Scientist: What surface of the target does the binder cover?

Colleague: The target is a YciI family protein from Phyllobacteriaceae, possibly one domain of it. The binder, a nanobody, lies across two helices and the edge of a neighbouring strand. All structures and changes in binding here are computed, not measured.

Scientist: The target sequence is: MPKWADYVKESRERGSLAAEYFIVRSRPSAPPEKLKEVLPRHLDYQLKLQDAHKLVFAGPLSDESLEEMLGEGMMVYRATSEKEARALADADPMHAEGARSYTMRRWLINEGHIPNALRPLLDR

The starting binder, numbered sequentially rather than by an antibody scheme, is: QVQLVESGGGLVQPGGSLRLSCAASGFTVSDTPMAWFRQAPGKEREGVSWLFSSDDFTTYVDSVKDRFTISRHNANNTVYLQMNMLKPEDTAIYYCAAADDSSGTVRTRPSYYWGQGTQVTVSS

Predicted structure:
């Protein structure tokens, strides 16, 4: 099993984008009233992270049937360490105030339409 | 062994200023997300300001925005909270917090190392 850092290095040597991010999957862990109470502070936090280029994407996920929204969301953070990424997630009012729980993993973006569309502009 | 020692609290009149200090040992503040929390009488402990590690990104609760400034001084391994335009509602025990990275697969609440706190009282 390769270490994550070695896999990233190999990807860069092959010429992939190798852009490193953290995925947070967040789920309700409190009654709907608590989530509703916290939501305005959460949305304000998301805007602050977005403006600081720490939040790349955020939004809800459907369930696996593709037909229902059961409360799960996903955030993609730009951070230089796991400790920083966890601090960003922990400071989210939804997590800090116990309205939601989350899991985290690394995501290495090697290819994609958006990265490919940006390459000609970055070379200029 | 992680230790956090707060100082600089005290009694101040409304409109006054205080600077809290948090001397850290057992880790390097430059590599660790840091935060200040406060607990007013009869209330739950709440986050006040956060300093994230990679680019010194900071954020604040709205009630202290533009009045409080979190900073660090890496040479003496210390984090500060400059508090200006203090109001009676800022009266609380203030705690320094350092992010830890102890975690399971699911994180249900934030985990920090804590100092013992320093009292700030704002009254005329």
């Amino acid at each position: 099993m390769p270490k994550w850092a070695d896999y990233v290095k190999e990807s860069r040597e092959r010429g992939s984008l190798a852009a490193e991010y953290f995925i947070v999957r967040s789920r309700p862990s409190a009654p709907p009233e608590k989530l509703k109470e916290v939501l305005p502070r959460h949305l304000d936090y998301q805007l602050k992270l977005q403006d600081a280029h720490k939040l790349v994407f955020a939004g809800p996920l459907s369930d696996e049937s593709l037909e229902e929204m059961l409360g799960e969301g996903m955030m993609v953070y730009r951070a230089t360490s796991e400790k920083e990424a966890r601090a960003l997630a922990d400071a989210d009012p939804m997590h800090a105030e116990g309205a939601r729980s989350y899991t985290m993993r690394r995501w290495l973006i090697n290819e994609g339409h958006i990265p490919n569309a940006l390459r000609p502009l970055l070379d200029r | 062994q992680v230790q956090l020692v707060e100082s600089g609290g005290g009694l101040v009149q409304p409109g006054g200023s205080l600077r809290l200090s948090c001397a850290a040992s057992g880790f390097t503040v430059s590599d660790t997300p840091m935060a200040w929390f406060r607990q007013a009488p009869g209330k739950e402990r709440e986050g006040v300001s956060w300093l994230f590690s990679s680019d010194d990104f900071t954020t604040y609760v709205d009630s202290v925005k533009d009045r409080f400034t979190i900073s660090r001084h890496n040479a003496n391994n210390t984090v500060y909270l400059q508090m200006n335009m203090l109001k009676p509602e800022d009266t609380a025990i203030y705690y320094c917090a350092a992010a830890d990275d102890s975690s399971g697969t699911v994180r249900t609440r934030p985990s920090y190392y804590w100092g013992q706190g320093t009292q700030v009282t704002v009254s005329s």

In the binder's CDR2, F57 rests against target K48, L49, A52 and K54. What would you expect from F57K?

Colleague: Expect much weaker binding, likely. The variant has no reliable predicted placement. Lysine probably fails because it removes a broad nonpolar face and brings positive charge between two target lysines.

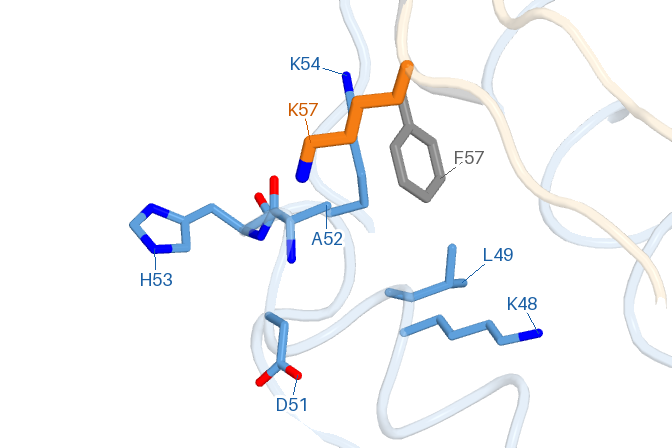
F57K laid onto the earlier pose near target K48, L49, A52 and K54, with the old side chain gray, the new one orange and target residues blue. Here and below, any dashes link polar atoms that lie close in one sampled model; the text counts only contacts that most of the models share.

Scientist: Binder F52, also in CDR2, covers target A87, L88 and A91. Is predicted binding lower or higher after F52M?

Colleague: Much lower, with no dependable pose. Methionine is hydrophobic too, but its flexible chain may not cover this helix face as a rigid ring does.

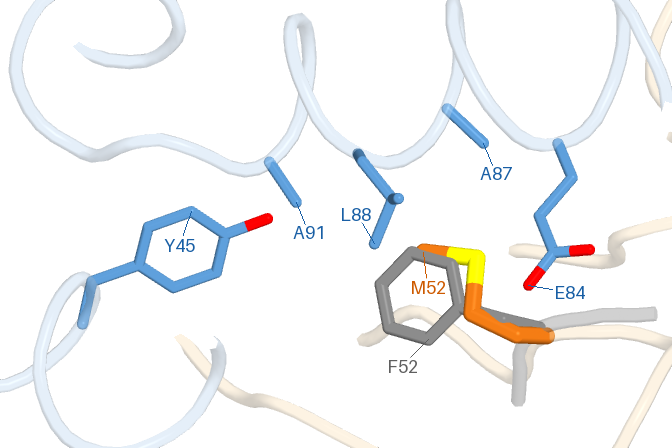
F52M beside target A87, L88 and A91.

Scientist: In CDR3, V106 touches target T103. Is the predicted effect of V106H on affinity positive, negative or null?

Colleague: Positive, and we carry it forward. The histidine only grazes target R86, but binder R107 gains hydrogen bonds to target R86 and Y102, and binder D101 meets target K83. The benefit seems indirect, perhaps from a better-seated loop.

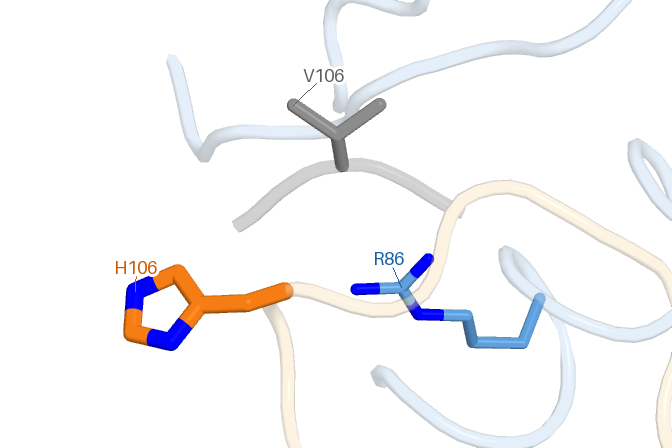
V106H near target R86, with the old binder laid onto the new pose.

Scientist: P33 in CDR1 sits against target K83 and A87. What would you expect from P33T on this new design?

Colleague: Probably far weaker binding, and the binder's position becomes uncertain. Proline restricts the backbone and offers a small nonpolar ring, and threonine may replace neither property.

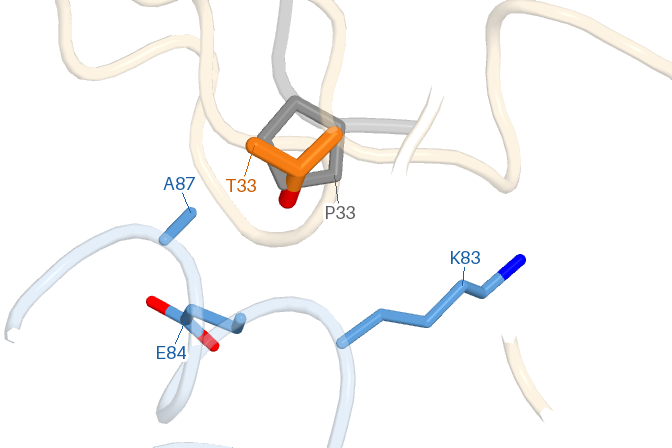
P33T beside target K83, E84 and A87.

Scientist: R109 in CDR3 brushes target S29, D90, G98, R100 and Y102. Does R109K lower or raise predicted binding?

Colleague: It lowers it sharply. The lysine keeps no stable contact, and binder T105 and R107 lose hydrogen bonds to target R86, with R107 also losing one to target Y102. Positive charge alone seems insufficient, so arginine's flat, branched tip may help position the loop.

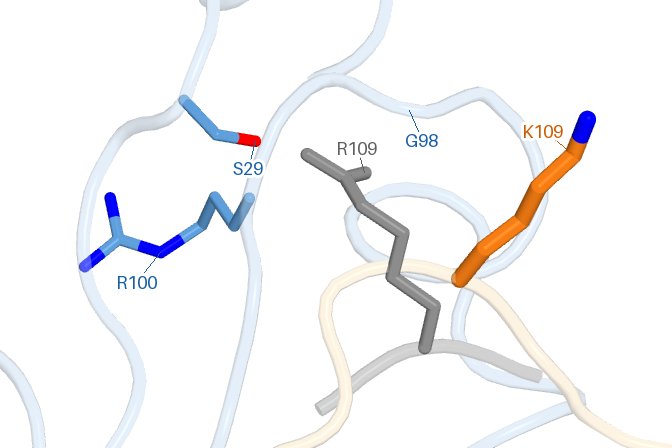
R109K near target S29, G98 and R100.

Scientist: W50 in CDR2 lies against target A91. What is the predicted effect of W50M on affinity?

Colleague: Strongly negative, and no convincing complex emerges. Alanine barely projects from its helix, so reaching it may take a bulky ring, which could also support the binder's nearby loops.

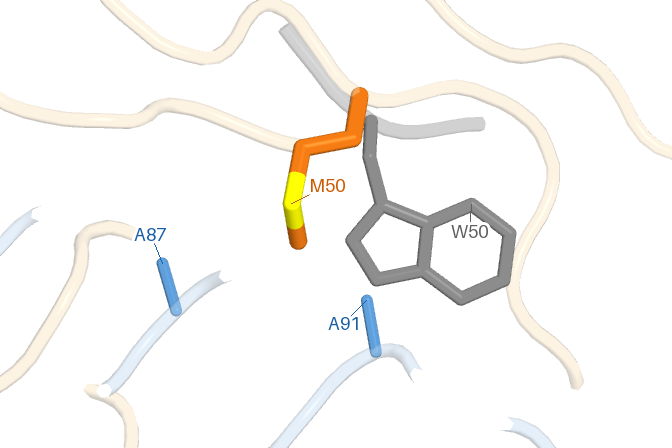
W50M near target A87 and A91.

Scientist: Back to binder F57, against target K48, L49, A52 and K54. What would you expect from F57W?

Colleague: Expect stronger binding, probably, so it joins V106H in the best design so far. Tryptophan touches the same residues, while binder S54 gains a backbone hydrogen bond to target E84 and binder Y112 meets target D90. The larger ring plausibly covers more of the leucine, the alanine and the lysines' hydrocarbon stems.

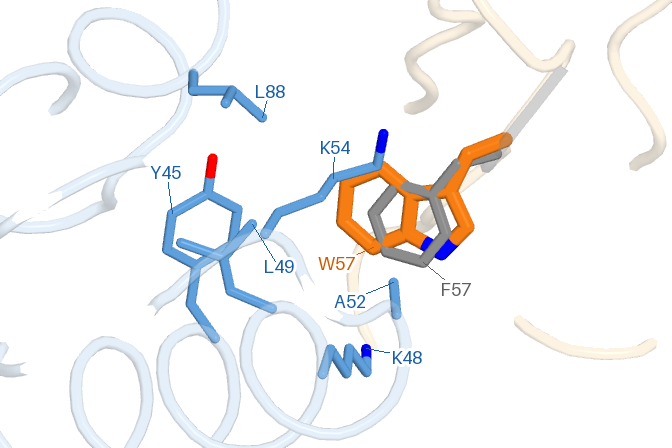
F57W among target Y45, K48, L49, A52, K54 and L88.

Scientist: T32 in CDR1 hydrogen-bonds to target K83. Is predicted binding lower or higher after T32D?

Colleague: Far lower. The aspartate does form a salt bridge with K83, and a few contacts appear elsewhere, but binder R107 loses its salt bridge to target D90 and binder Y60 its backbone hydrogen bond to target K48. The new charge pair may shift the binder at the expense of existing ones.

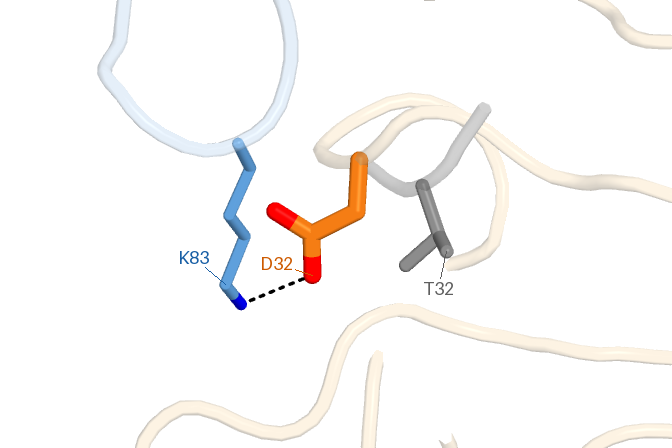
T32D beside target K83.

Scientist: Binder P33 now contacts target K83, E84 and A87. Is the predicted effect of P33S positive, negative or null?

Colleague: Heavily negative, with no trustworthy placement. Serine fares like threonine, which suggests that a small polar side chain cannot substitute for proline's ring and rigidity.

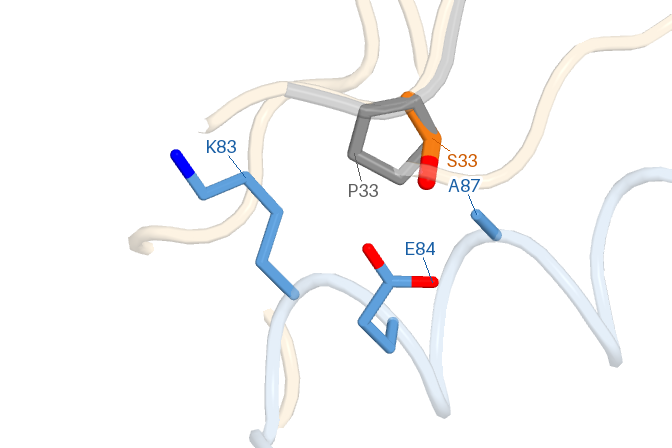
P33S laid onto the earlier pose beside target K83, E84 and A87.

Scientist: Binder W57 covers target K48, L49, A52 and K54. What would you expect from W57V?

Colleague: Much weaker binding, likely, and the pose is unresolved. Valine is nonpolar but short. Together, the variants here suggest that the patch needs a broad aromatic face.

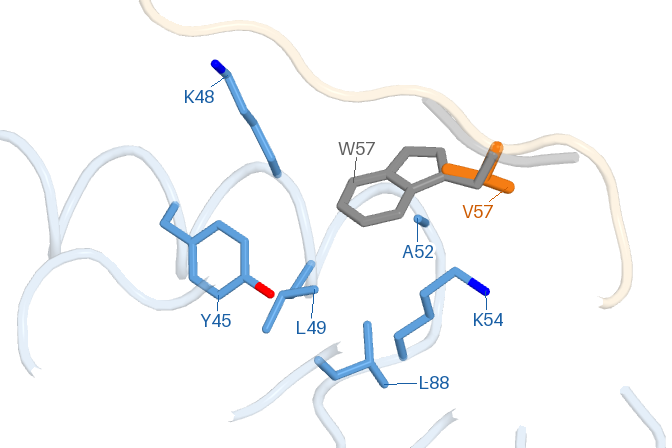
W57V laid onto the earlier pose near target K48, L49, A52 and K54.

Scientist: D55 in CDR2 forms a salt bridge with target K54. Does D55Y lower or raise predicted binding?

Colleague: It lowers it greatly, leaving no credible docking arrangement. Tyrosine cannot make that salt bridge, and its bulk may also suit the loop poorly.

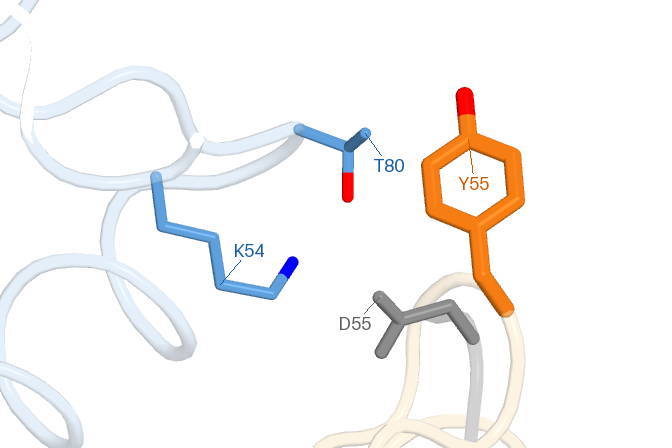
D55Y near target K54 and T80.

Scientist: G104 in CDR3 just skims target E82. What is the predicted effect of G104R on affinity?

Colleague: Negative, though more moderately. The arginine makes no salt bridge with E82 and only grazes target R86. The contacts explain little, but like charges or lost glycine flexibility could contribute.

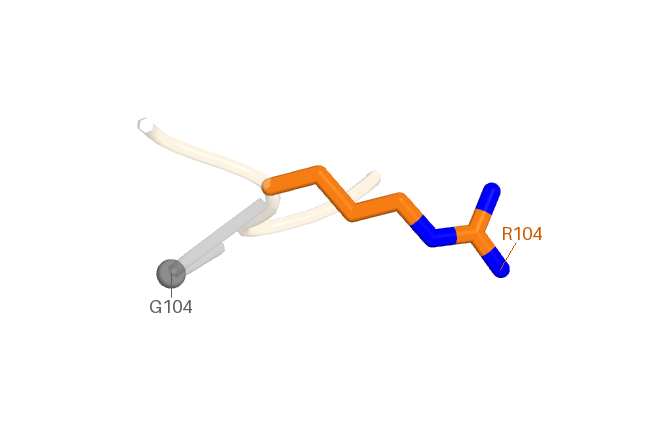
G104R, with no target residue close enough to be drawn.

Scientist: Binder R109 lightly touches target S29, D90, G98 and R100 through Y102. What would you expect from R109Y?

Colleague: Expect far weaker binding, likely. Tyrosine settles against target G98, and binder H106 gains contacts with target S101 and T103. However, binder T108 loses its backbone pairing with target Y102, and binder R107 its backbone bond to target R86. As with lysine, replacing the arginine seems to unsettle its neighbours.

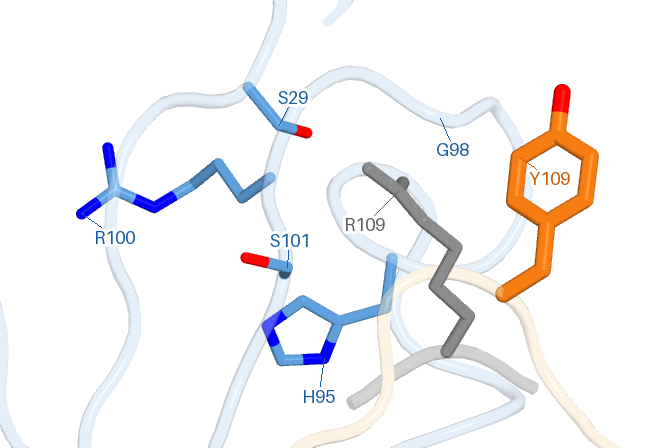
R109Y near target S29, H95, G98, R100 and S101.

Scientist: P110 in CDR3 rests on target D90 and H95. Is predicted binding lower or higher after P110K?

Colleague: Much lower. Lysine touches D90 without forming a salt bridge and loses H95. Binder F52 and W57 pick up contacts, but binder Y60 loses its bond to target K48. Proline may be holding the loop in a shape that suits the wider interface.

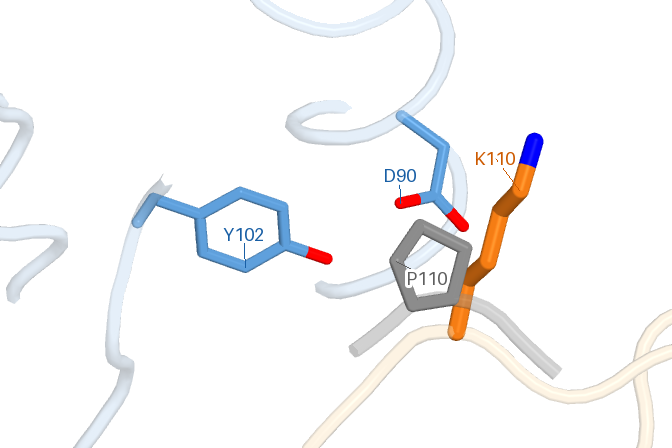
P110K near target D90 and Y102, with the old binder laid onto the new pose.

Scientist: Binder F52 now lies on target A87 and L88. Is the predicted effect of F52W positive, negative or null?

Colleague: Strongly negative, with no well-defined complex. Tryptophan may be too large here. Since methionine also fares badly, this site appears to select for phenylalanine's size and shape.

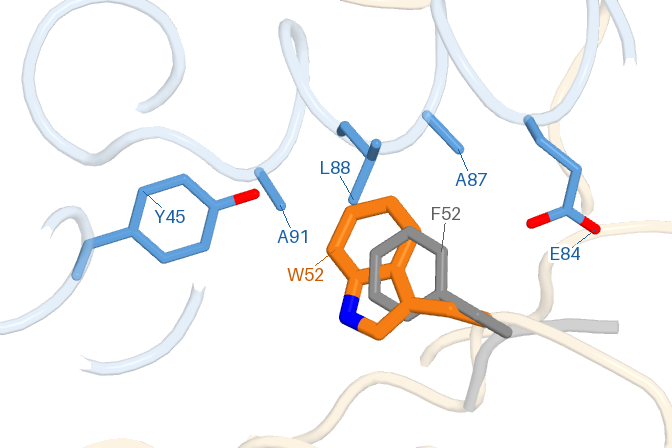
F52W laid onto the earlier pose near target Y45, E84, A87, L88 and A91.

Scientist: S103 in CDR3 has marginal contact with target E82. What would you expect from S103T?

Colleague: Expect roughly unchanged binding. Threonine is just as peripheral, so its extra methyl group probably has little to engage. The serine stays.

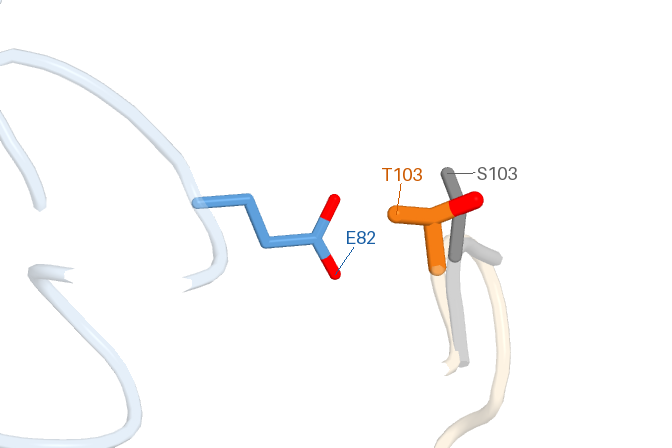
S103T near target E82.

Scientist: Which design comes out best overall?

Colleague: The one carrying F57W/V106H, which is predicted to bind far better than the start. Its modelled interface is confident, though real binding is unknown.

Its sequence is: QVQLVESGGGLVQPGGSLRLSCAASGFTVSDTPMAWFRQAPGKEREGVSWLFSSDDWTTYVDSVKDRFTISRHNANNTVYLQMNMLKPEDTAIYYCAAADDSSGTHRTRPSYYWGQGTQVTVSS

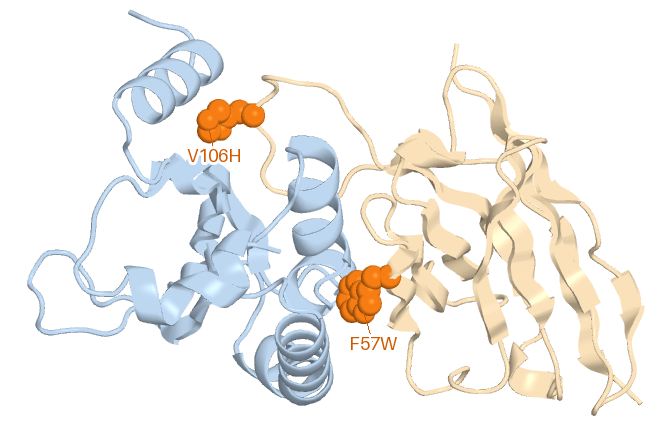
The whole final complex, with the target pale blue, the binder pale orange and the side chains that differ from the start as orange spheres.

Scientist: So what does this target want from a binder?

Colleague: The predictions favor aromatic rings matched to each patch: binder W57 over target K48, L49, A52 and K54, binder F52 on target A87 and L88, and binder W50 on target A91. They favor prolines at binder positions 33 and 110, against the same helix that F52 covers.

Around these, they favor polar contacts: binder T32 with target K83, binder S53 and S54 with target E84, and salt bridges from binder D55 to target K54 and binder R107 to target D90. Binder T108 pairs its backbone with target Y102, apparently helped by arginine at binder position 109, and histidine is preferred to valine at 106.

They argue against replacing the aromatics with aliphatic side chains, enlarging F52, giving up the prolines or the D55 salt bridge, and adding a charge merely because an opposite one lies nearby.